Designing a minibinder against a NigD-like beta sandwich

The target is a NigD-like C-terminal beta sandwich domain-containing protein from Prevotellaceae, possibly just one domain of it. Its site is a set of strands bordered by loops, with one strand offering backbone hydrogen bonds.

Target sequence: MRGDFAEAVVNSNKQVAKIITDDGDEMLVTSPYTAKWIAKADTTYRCMLYYNKVEGKAEVVSMGQVPCAAIVPLSKFEKELKTDPVKFESTWMSKTGRYLNLSIQVKSGVTDDTTAVQSLAIVSDTLITHSDGKQIRNLILHHDQGNVPEYYSTQVYVSIPTNRIDADSVRISINSYDGEVVAKHRCR

Starting binder, 68 residues: RRRRRYRVSVQRITIRDPEGVRWLYIFYVKPEDDDDDDPKQFIFAVDPEDADAELAALAAEALRRARR

Backbone model:
């Protein structure tokens, strides 16, 4: 049994018929997979799955959606940029280069105030051009804890589609409980 | 035969991008007779327009997974 981040390719009947793993393995499924969260036909979802490889096909054991957060330019970010701390675990570029993945923990919990909500976004701050023409896209993790209590640690994965980065490298700044983390990844 | 009682609570996280806002529901599920352990957590992504309609069904699913 294997566990991978992947793209789930959905046919016209809202069934997953093909899986593309982050290592670039492209597999038909042994049987069409459906779930209520697959709301759109003829599209691709970002997911995390457990599966068996059976004669070159994927036998899906379980599949969950992974949220994508495409970058938002700071000039279009209509909220106050906040960097409330998270627990940083890792960032990595998928081998296909299509996603910059983020693994963090946020503090969360339930209050009587059901309107309490925290929020995440990936905000594009600057684009730096070096004298040799190489470009670096600077990103900031926006995290607003809001009035959400810090009772539990909650694991969150977010995939950042790389199609809008448009730079040779990306640099993401994340405020953590242990200080600022700056991670760099090559895009091209 | 009487089933073990569970407490189910929910929190959400919003994720913003240029196409709008997505929600994550985090369901916390814990037996009512267990004061010592942290609850199990089950996370589902939903579109905001469907969130109210899906809330009860997702809570029931989280509860089913916790009882396994």
């Amino acid at each position: 049994m294997r566990g991978d981040f992947a793209e789930a390719v959905v046919n016209s009947n809202k069934q997953v018929a093909k899986i593309i793993t982050d290592d670039g393995d492209e597999m038909l499924v042994t049987s069409p997979y459906t779930a209520k969260w697959i709301a759109k036909a003829d599209t691709t979802y970002r997911c995390m799955l457990y599966y068996n490889k059976v004669e070159g096909k994927a036998e899906v054991v379980s599949m969950g959606q992974v949220p994508c957060a495409a970058i938002v330019p700071l000039s279009k970010f209509e909220k106050e940029l906040k960097t409330d701390p998270v627990k940083f675990e890792s960032t990595w570029m998928s081998k296909t280069g299509r996603y910059l993945n983020l693994s963090i923990q946020v503090k969360s919990g339930v209050t009587d105030d059901t309107t309490a909500v925290q929020s995440l976004a990936i905000v594009s701050d600057t684009l730096i051009t070096h004298s040799d023409g190489k470009q670096i896209r600077n990103l900031i993790l926006h995290h607003d804890q809001g009035n959400v209590p810090e009772y539990y640690s909650t694991q969150v994965y977010v995939s950042i589609p790389t199609n809008r980065i448009d730079a040779d490298s990306v640099r993401i700044s994340i405020n953590s409980y242990d200080g600022e983390v700056v991670a760099k990844h090559r895009c091209r | 035969r009487r089933r073990r009682r569970y407490r189910v609570s929910v929190q959400r996280i919003t994720i913003r991008d240029p196409e709008g806002v997505r929600w994550l529901y985090i369901f916390y599920v814990k037996p009512e007779d267990d004061d010592d352990d942290d609850p199990k957590q089950f996370i589902f992504a939903v579109d905001p327009e469907d969130a109210d309609a899906e809330l009860a069904a997702l809570a029931a699913e989280a509860l089913r997974r916790a009882r396994r």

The binder's first strand pairs with the target's Gln118 and Leu120, while its second and third reach the target's Thr154. All structures and outcomes here come from computation, with nothing measured experimentally. Each candidate makes changes to the parent, the best binder so far, and is compared with it.

What does Arg16Ala do in the binder's first strand? Predicted affinity rises sharply, and this candidate becomes the parent. Arginine lies against the target's Lys79, bringing like charges together. Alanine drops that contact but keeps the backbone hydrogen bonding to the target's Leu120, so relief of repulsion is the likely gain.

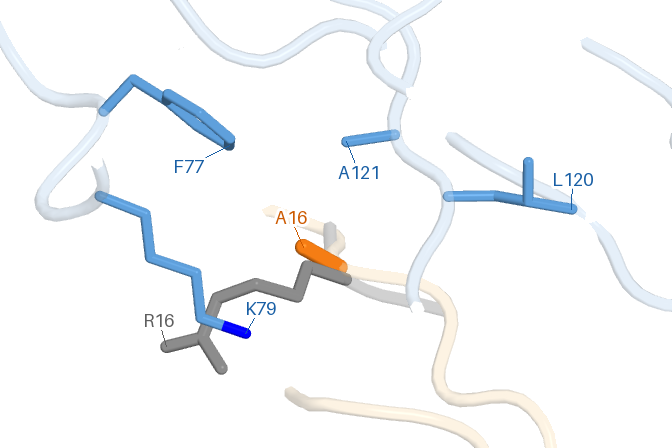
Arg16Ala near the target's Phe77, Lys79, Leu120 and Ala121, with the old side chain gray, the new one orange and target residues blue. Only one of the repeated predictions is pictured each time, with dashes for its possible hydrogen bonds; the text goes by what most predictions agree on, which may be fewer bonds.

How does Val10Trp fare in the same strand? It is heavily disfavored by the calculation. Either residue only grazes the target's Val110, but the binder's Gln11 loses its hydrogen bond to the target's Gly109 backbone, and its Pro18 leaves the target's Ile71. The bulky ring may disturb how the strand sits.

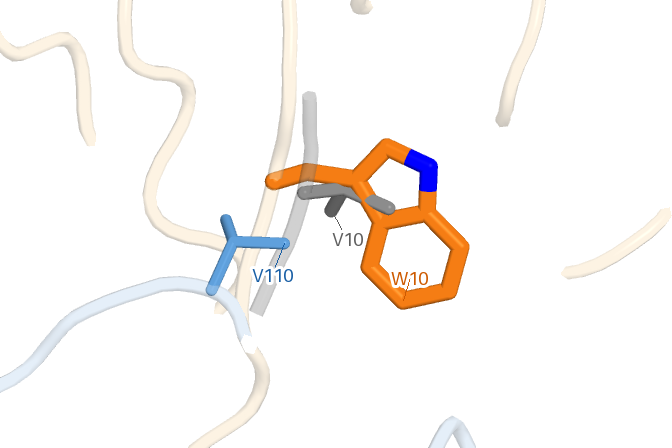
Val10Trp beside the target's Val110.

What about Ile26Ser, in the second strand? It comes out far behind in the prediction. Isoleucine rests on the target's Thr154, whereas the serine candidate cannot be placed reliably. A small polar residue may give up both hydrophobic cover and support for the binder's sheet.

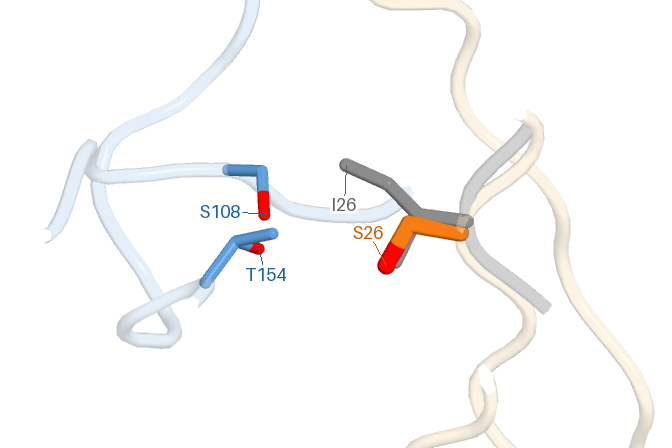
Ile26Ser with the target's Ser108 and Thr154.

What follows from Gln11Arg together with Ile15Leu? Predicted binding is much weaker. In the parent, Gln11 bonds to the target's Gly109 backbone and touches its Val148, while Ile15 meets the target's Pro67 and Ala69. The candidate's placement is too uncertain to yield contacts, and neither change can be singled out.

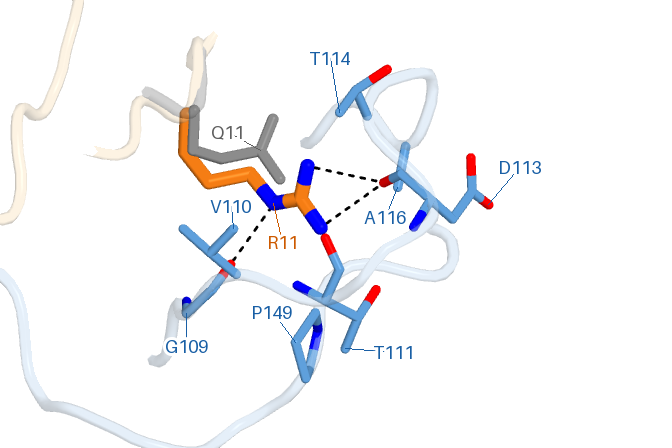
Gln11Arg near the target's Gly109, Val110 and Ala116.

And Thr14Ile with Ile15Leu? The pair is predicted to be damaging. Ile14 keeps the backbone pairing and adds contact with the target's Val117 and Ser119, while Leu15 adds the target's Leu120. These richer contacts do not explain the setback.

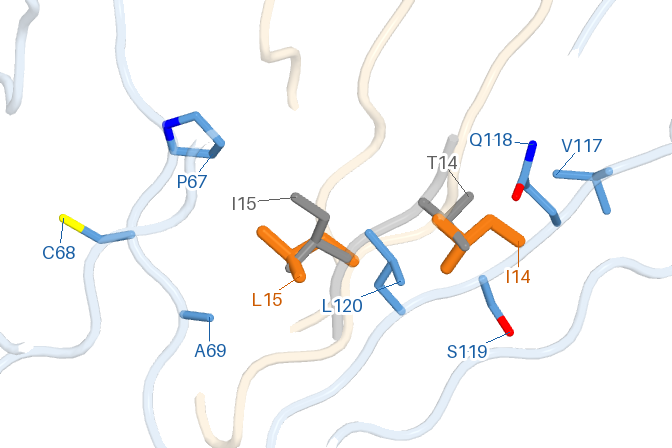
Thr14Ile and Ile15Leu among the target's Pro67, Ala69, Val117, Ser119 and Leu120.

How does the second strand take Arg22His? Predicted affinity falls. Arginine has no lasting contact with the target, and histidine only brushes the target's Pro67 and Cys68, leaving the cause unclear.

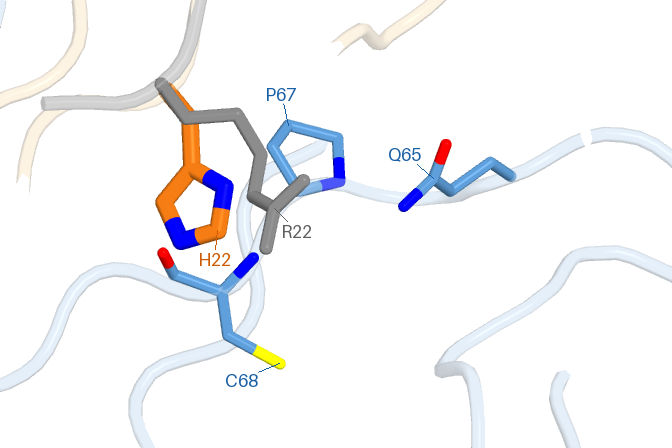
Arg22His near the target's Gln65, Pro67 and Cys68.

What happens when Arg22Met comes with Ile43Pro, in the third strand? This candidate comes out behind in the prediction. Methionine settles against the target's Pro67, but proline gives up isoleucine's contact with the target's Thr154. The binder's Leu24 and Pro18 also lose contacts. Proline lacks a backbone NH and may distort the strand, though its effect is not isolated.

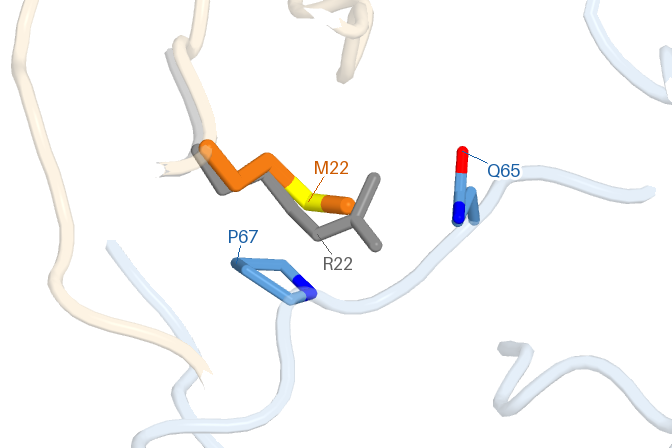
Arg22Met beside the target's Gln65 and Pro67.

Does Arg12Tyr make a difference in the first strand? The calculation disfavors it. Both side chains lie on the target's Val117. Farther along, the binder's Ala16 gains the target's Ala121, while Ile15 and Pro18 lose the target's Ala69 and Ile71, respectively, perhaps reflecting a shifted strand.

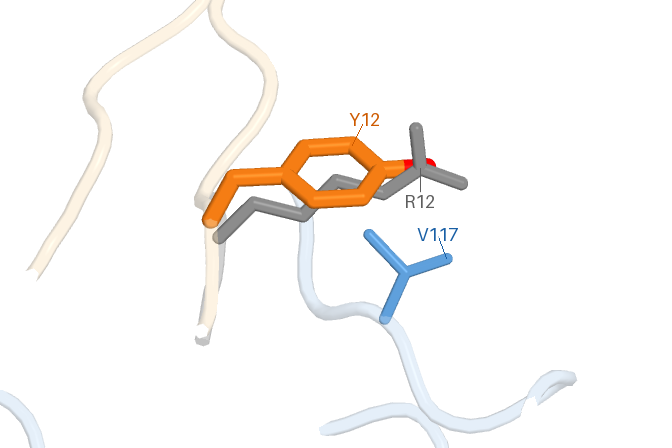
Arg12Tyr next to the target's Val117.

What comes of Asp17Ile, in a loop, with Tyr28Leu, in the second strand? The pair is predicted to be tolerated, with no clear gain, so the parent stays. Ile17 loosens aspartate's contact with the target's Ala70. Leu28 still meets the target's Gly109 and Tyr152, but loses Val110 and tyrosine's hydrogen bonds to Ser108 and Gly109. New backbone bonds from the binder's Arg12 and Ala16 may compensate.

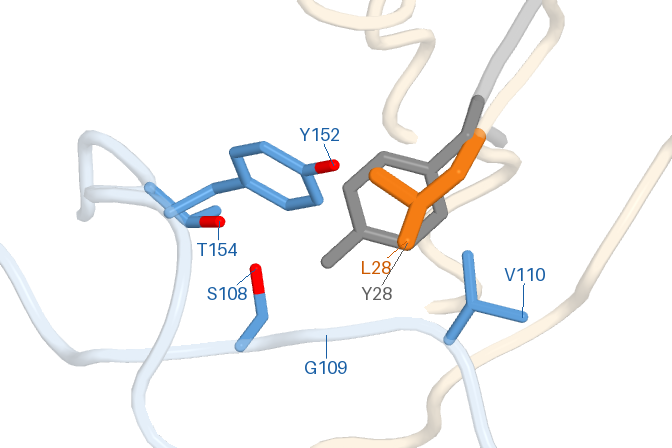
Tyr28Leu with the target's Ser108, Gly109, Val110 and Tyr152.

Where do Ile13Leu and Arg22Glu lead? Predicted affinity drops steeply. Leucine keeps isoleucine's contacts with the target's Gln118 and Leu120, and glutamate merely skims the target's Gln65 and Pro67. The binder's Gln11 loses its hydrogen bond, and Pro18 leaves the target's Ile71 and Val72. Altered strand shape or reversed charge could be responsible.

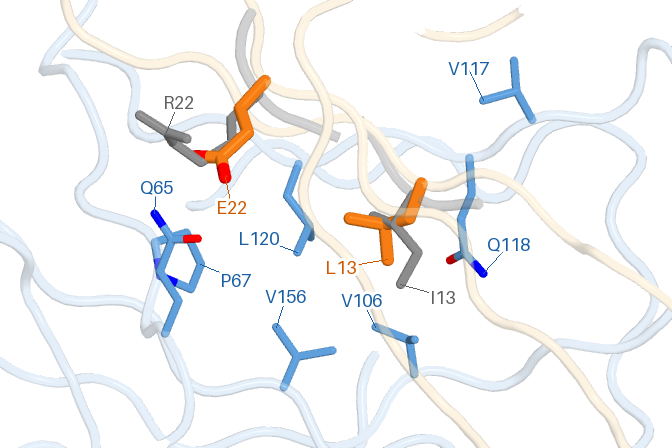
Ile13Leu and Arg22Glu near the target's Gln65, Pro67, Gln118 and Leu120.

What of Pro18Asp, in the loop, with Gln41Arg, in the third strand? They are predicted to be severely damaging, and no dependable binding arrangement emerges. The parent's Pro18 lies along the target's Ala70, Ile71 and Val72, and its Gln41 hydrogen-bonds to the target's Ser153 backbone and Thr154. A charge may be a poor substitute at either place.

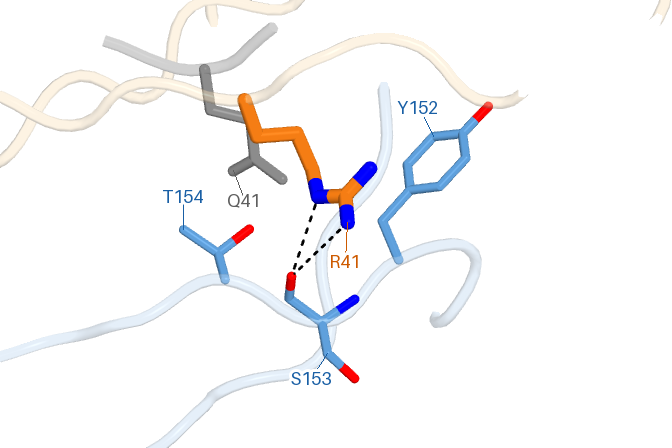
Gln41Arg by the target's Tyr152, Ser153 and Thr154.

How does Val10Ala compare with the parent? Predicted binding is weaker. Contact with the target's Val110 stays faint, and the binder's Leu24 even gains the target's Val156. Since larger and smaller replacements both lose ground, valine's branched shape may matter mainly for holding the binder's strand.

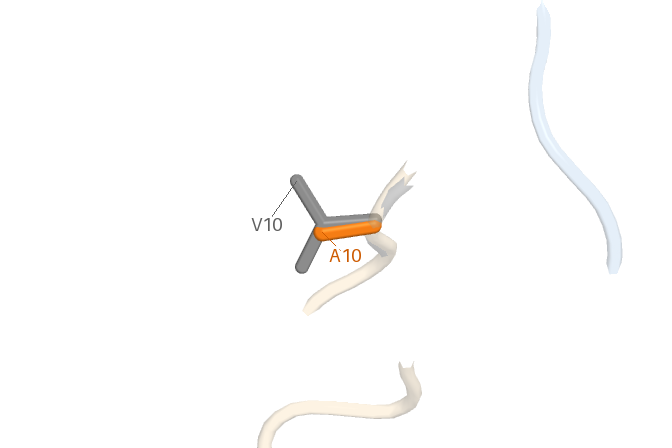
Val10Ala, with no target residue close enough to be drawn.

What is the effect of Ile15Leu with Asp17Ala? This candidate comes out ahead in the prediction and becomes the parent. Leu15 keeps the target's Pro67 and trades Ala69 for Leu120. Ala17 lightly touches the target's Cys68, Ala69 and Ala70, and the binder's Ala16 gains a backbone bond to that Ala70, although Pro18 leaves the target's Ile71 and Val72. A small neutral residue may help the loop settle, but the credit belongs to the pair, and leucine also appears in earlier, disfavored combinations.

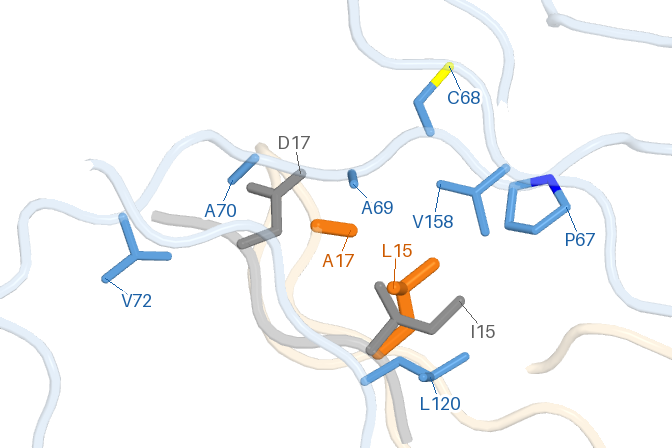
Ile15Leu and Asp17Ala among the target's Pro67, Cys68, Ala69, Ala70 and Leu120.

How do Ala16Met and the loop change Asp38Lys fare? Predicted binding is about level, and the parent is kept. Methionine preserves the backbone bonds and reaches the target's Val72 and Phe77, while lysine loses aspartate's contact with the target's Tyr152. The effects may cancel, or both may be small.

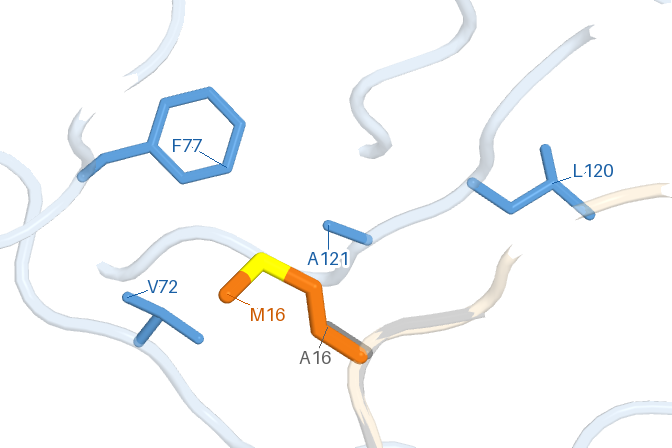
Ala16Met with the target's Val72, Phe77, Leu120 and Ala121.

What results from Ile13Asn with Pro18Val? The calculation strongly disfavors them. Asparagine retains the target's Gln118 but loses Ser119 and Leu120. Valine leaves the target's Ala69 and Ala70 for Pro161, Arg164 and a backbone bond to Cys68. Losing hydrophobic contact at the paired strand is a plausible cost, though a reshaped loop could also matter.

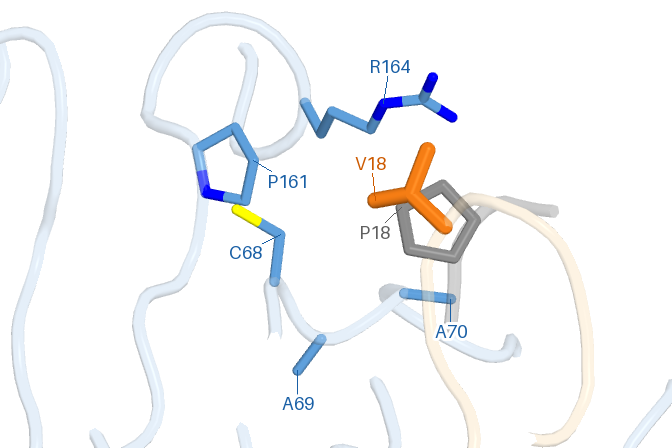
Pro18Val near the target's Cys68, Ala69, Ala70, Pro161 and Arg164.

And what do Arg22Met and Tyr28Phe do together? They are predicted to be advantageous, and both are carried forward. Met22 brushes the target's Pro67 as well as the Gln65 that arginine grazes. Phe28 gives up tyrosine's hydrogen bonds but lies against the target's Ser108, Gly109, Val110 and Tyr152, suggesting that the ring matters more than the hydroxyl. The binder's Leu15 also gains the target's Ala69 and Val158. Neither change is tested alone.

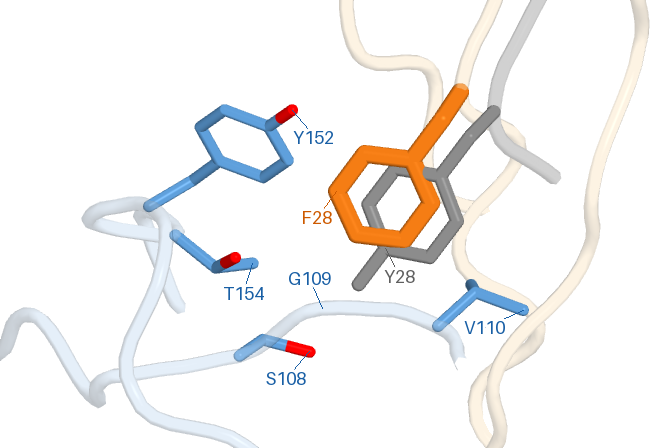
Tyr28Phe among the target's Ser108, Gly109, Val110 and Tyr152.

This candidate is the best overall, combining Ile15Leu, Arg16Ala, Asp17Ala, Arg22Met and Tyr28Phe. Its predicted binding is far stronger than the starting binder's, and its interface is modelled with confidence.

Final binder: RRRRRYRVSVQRITLAAPEGVMWLYIFFVKPEDDDDDDPKQFIFAVDPEDADAELAALAAEALRRARR

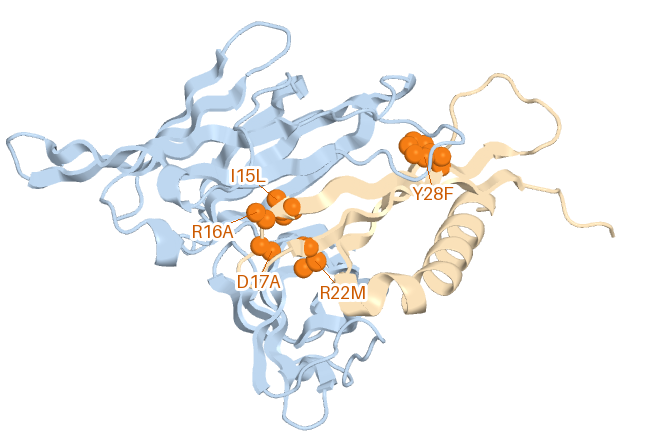
The whole final complex, with the target pale blue, the binder pale orange and side chains that differ from the start as orange spheres.

The predictions favor a binder strand that pairs through positions 14 and 16 with the target's Gln118, Leu120 and Ala70, flanked by hydrophobic Ile13 and Leu15. Position 16 does best uncharged, given the target's nearby Lys79. The binder's Ile26 and Ile43 cover the target's Thr154, Phe28 meets the target's Val110 and Tyr152, and Gln11 and Gln41 supply neutral hydrogen bonding. Small Ala17, rigid Pro18 and nonpolar Met22 suit the target's stretch from Gln65 to Ala70, though the evidence comes from paired changes.

The calculation argues against arginine at binder position 16, serine at 26, histidine at 22, tyrosine at 12, and tryptophan or alanine in place of Val10. Less certainly, it discourages charges at 11, 18 and 41, replacing Ile13, and proline in the third strand. Added contact alone is no guarantee of stronger predicted binding.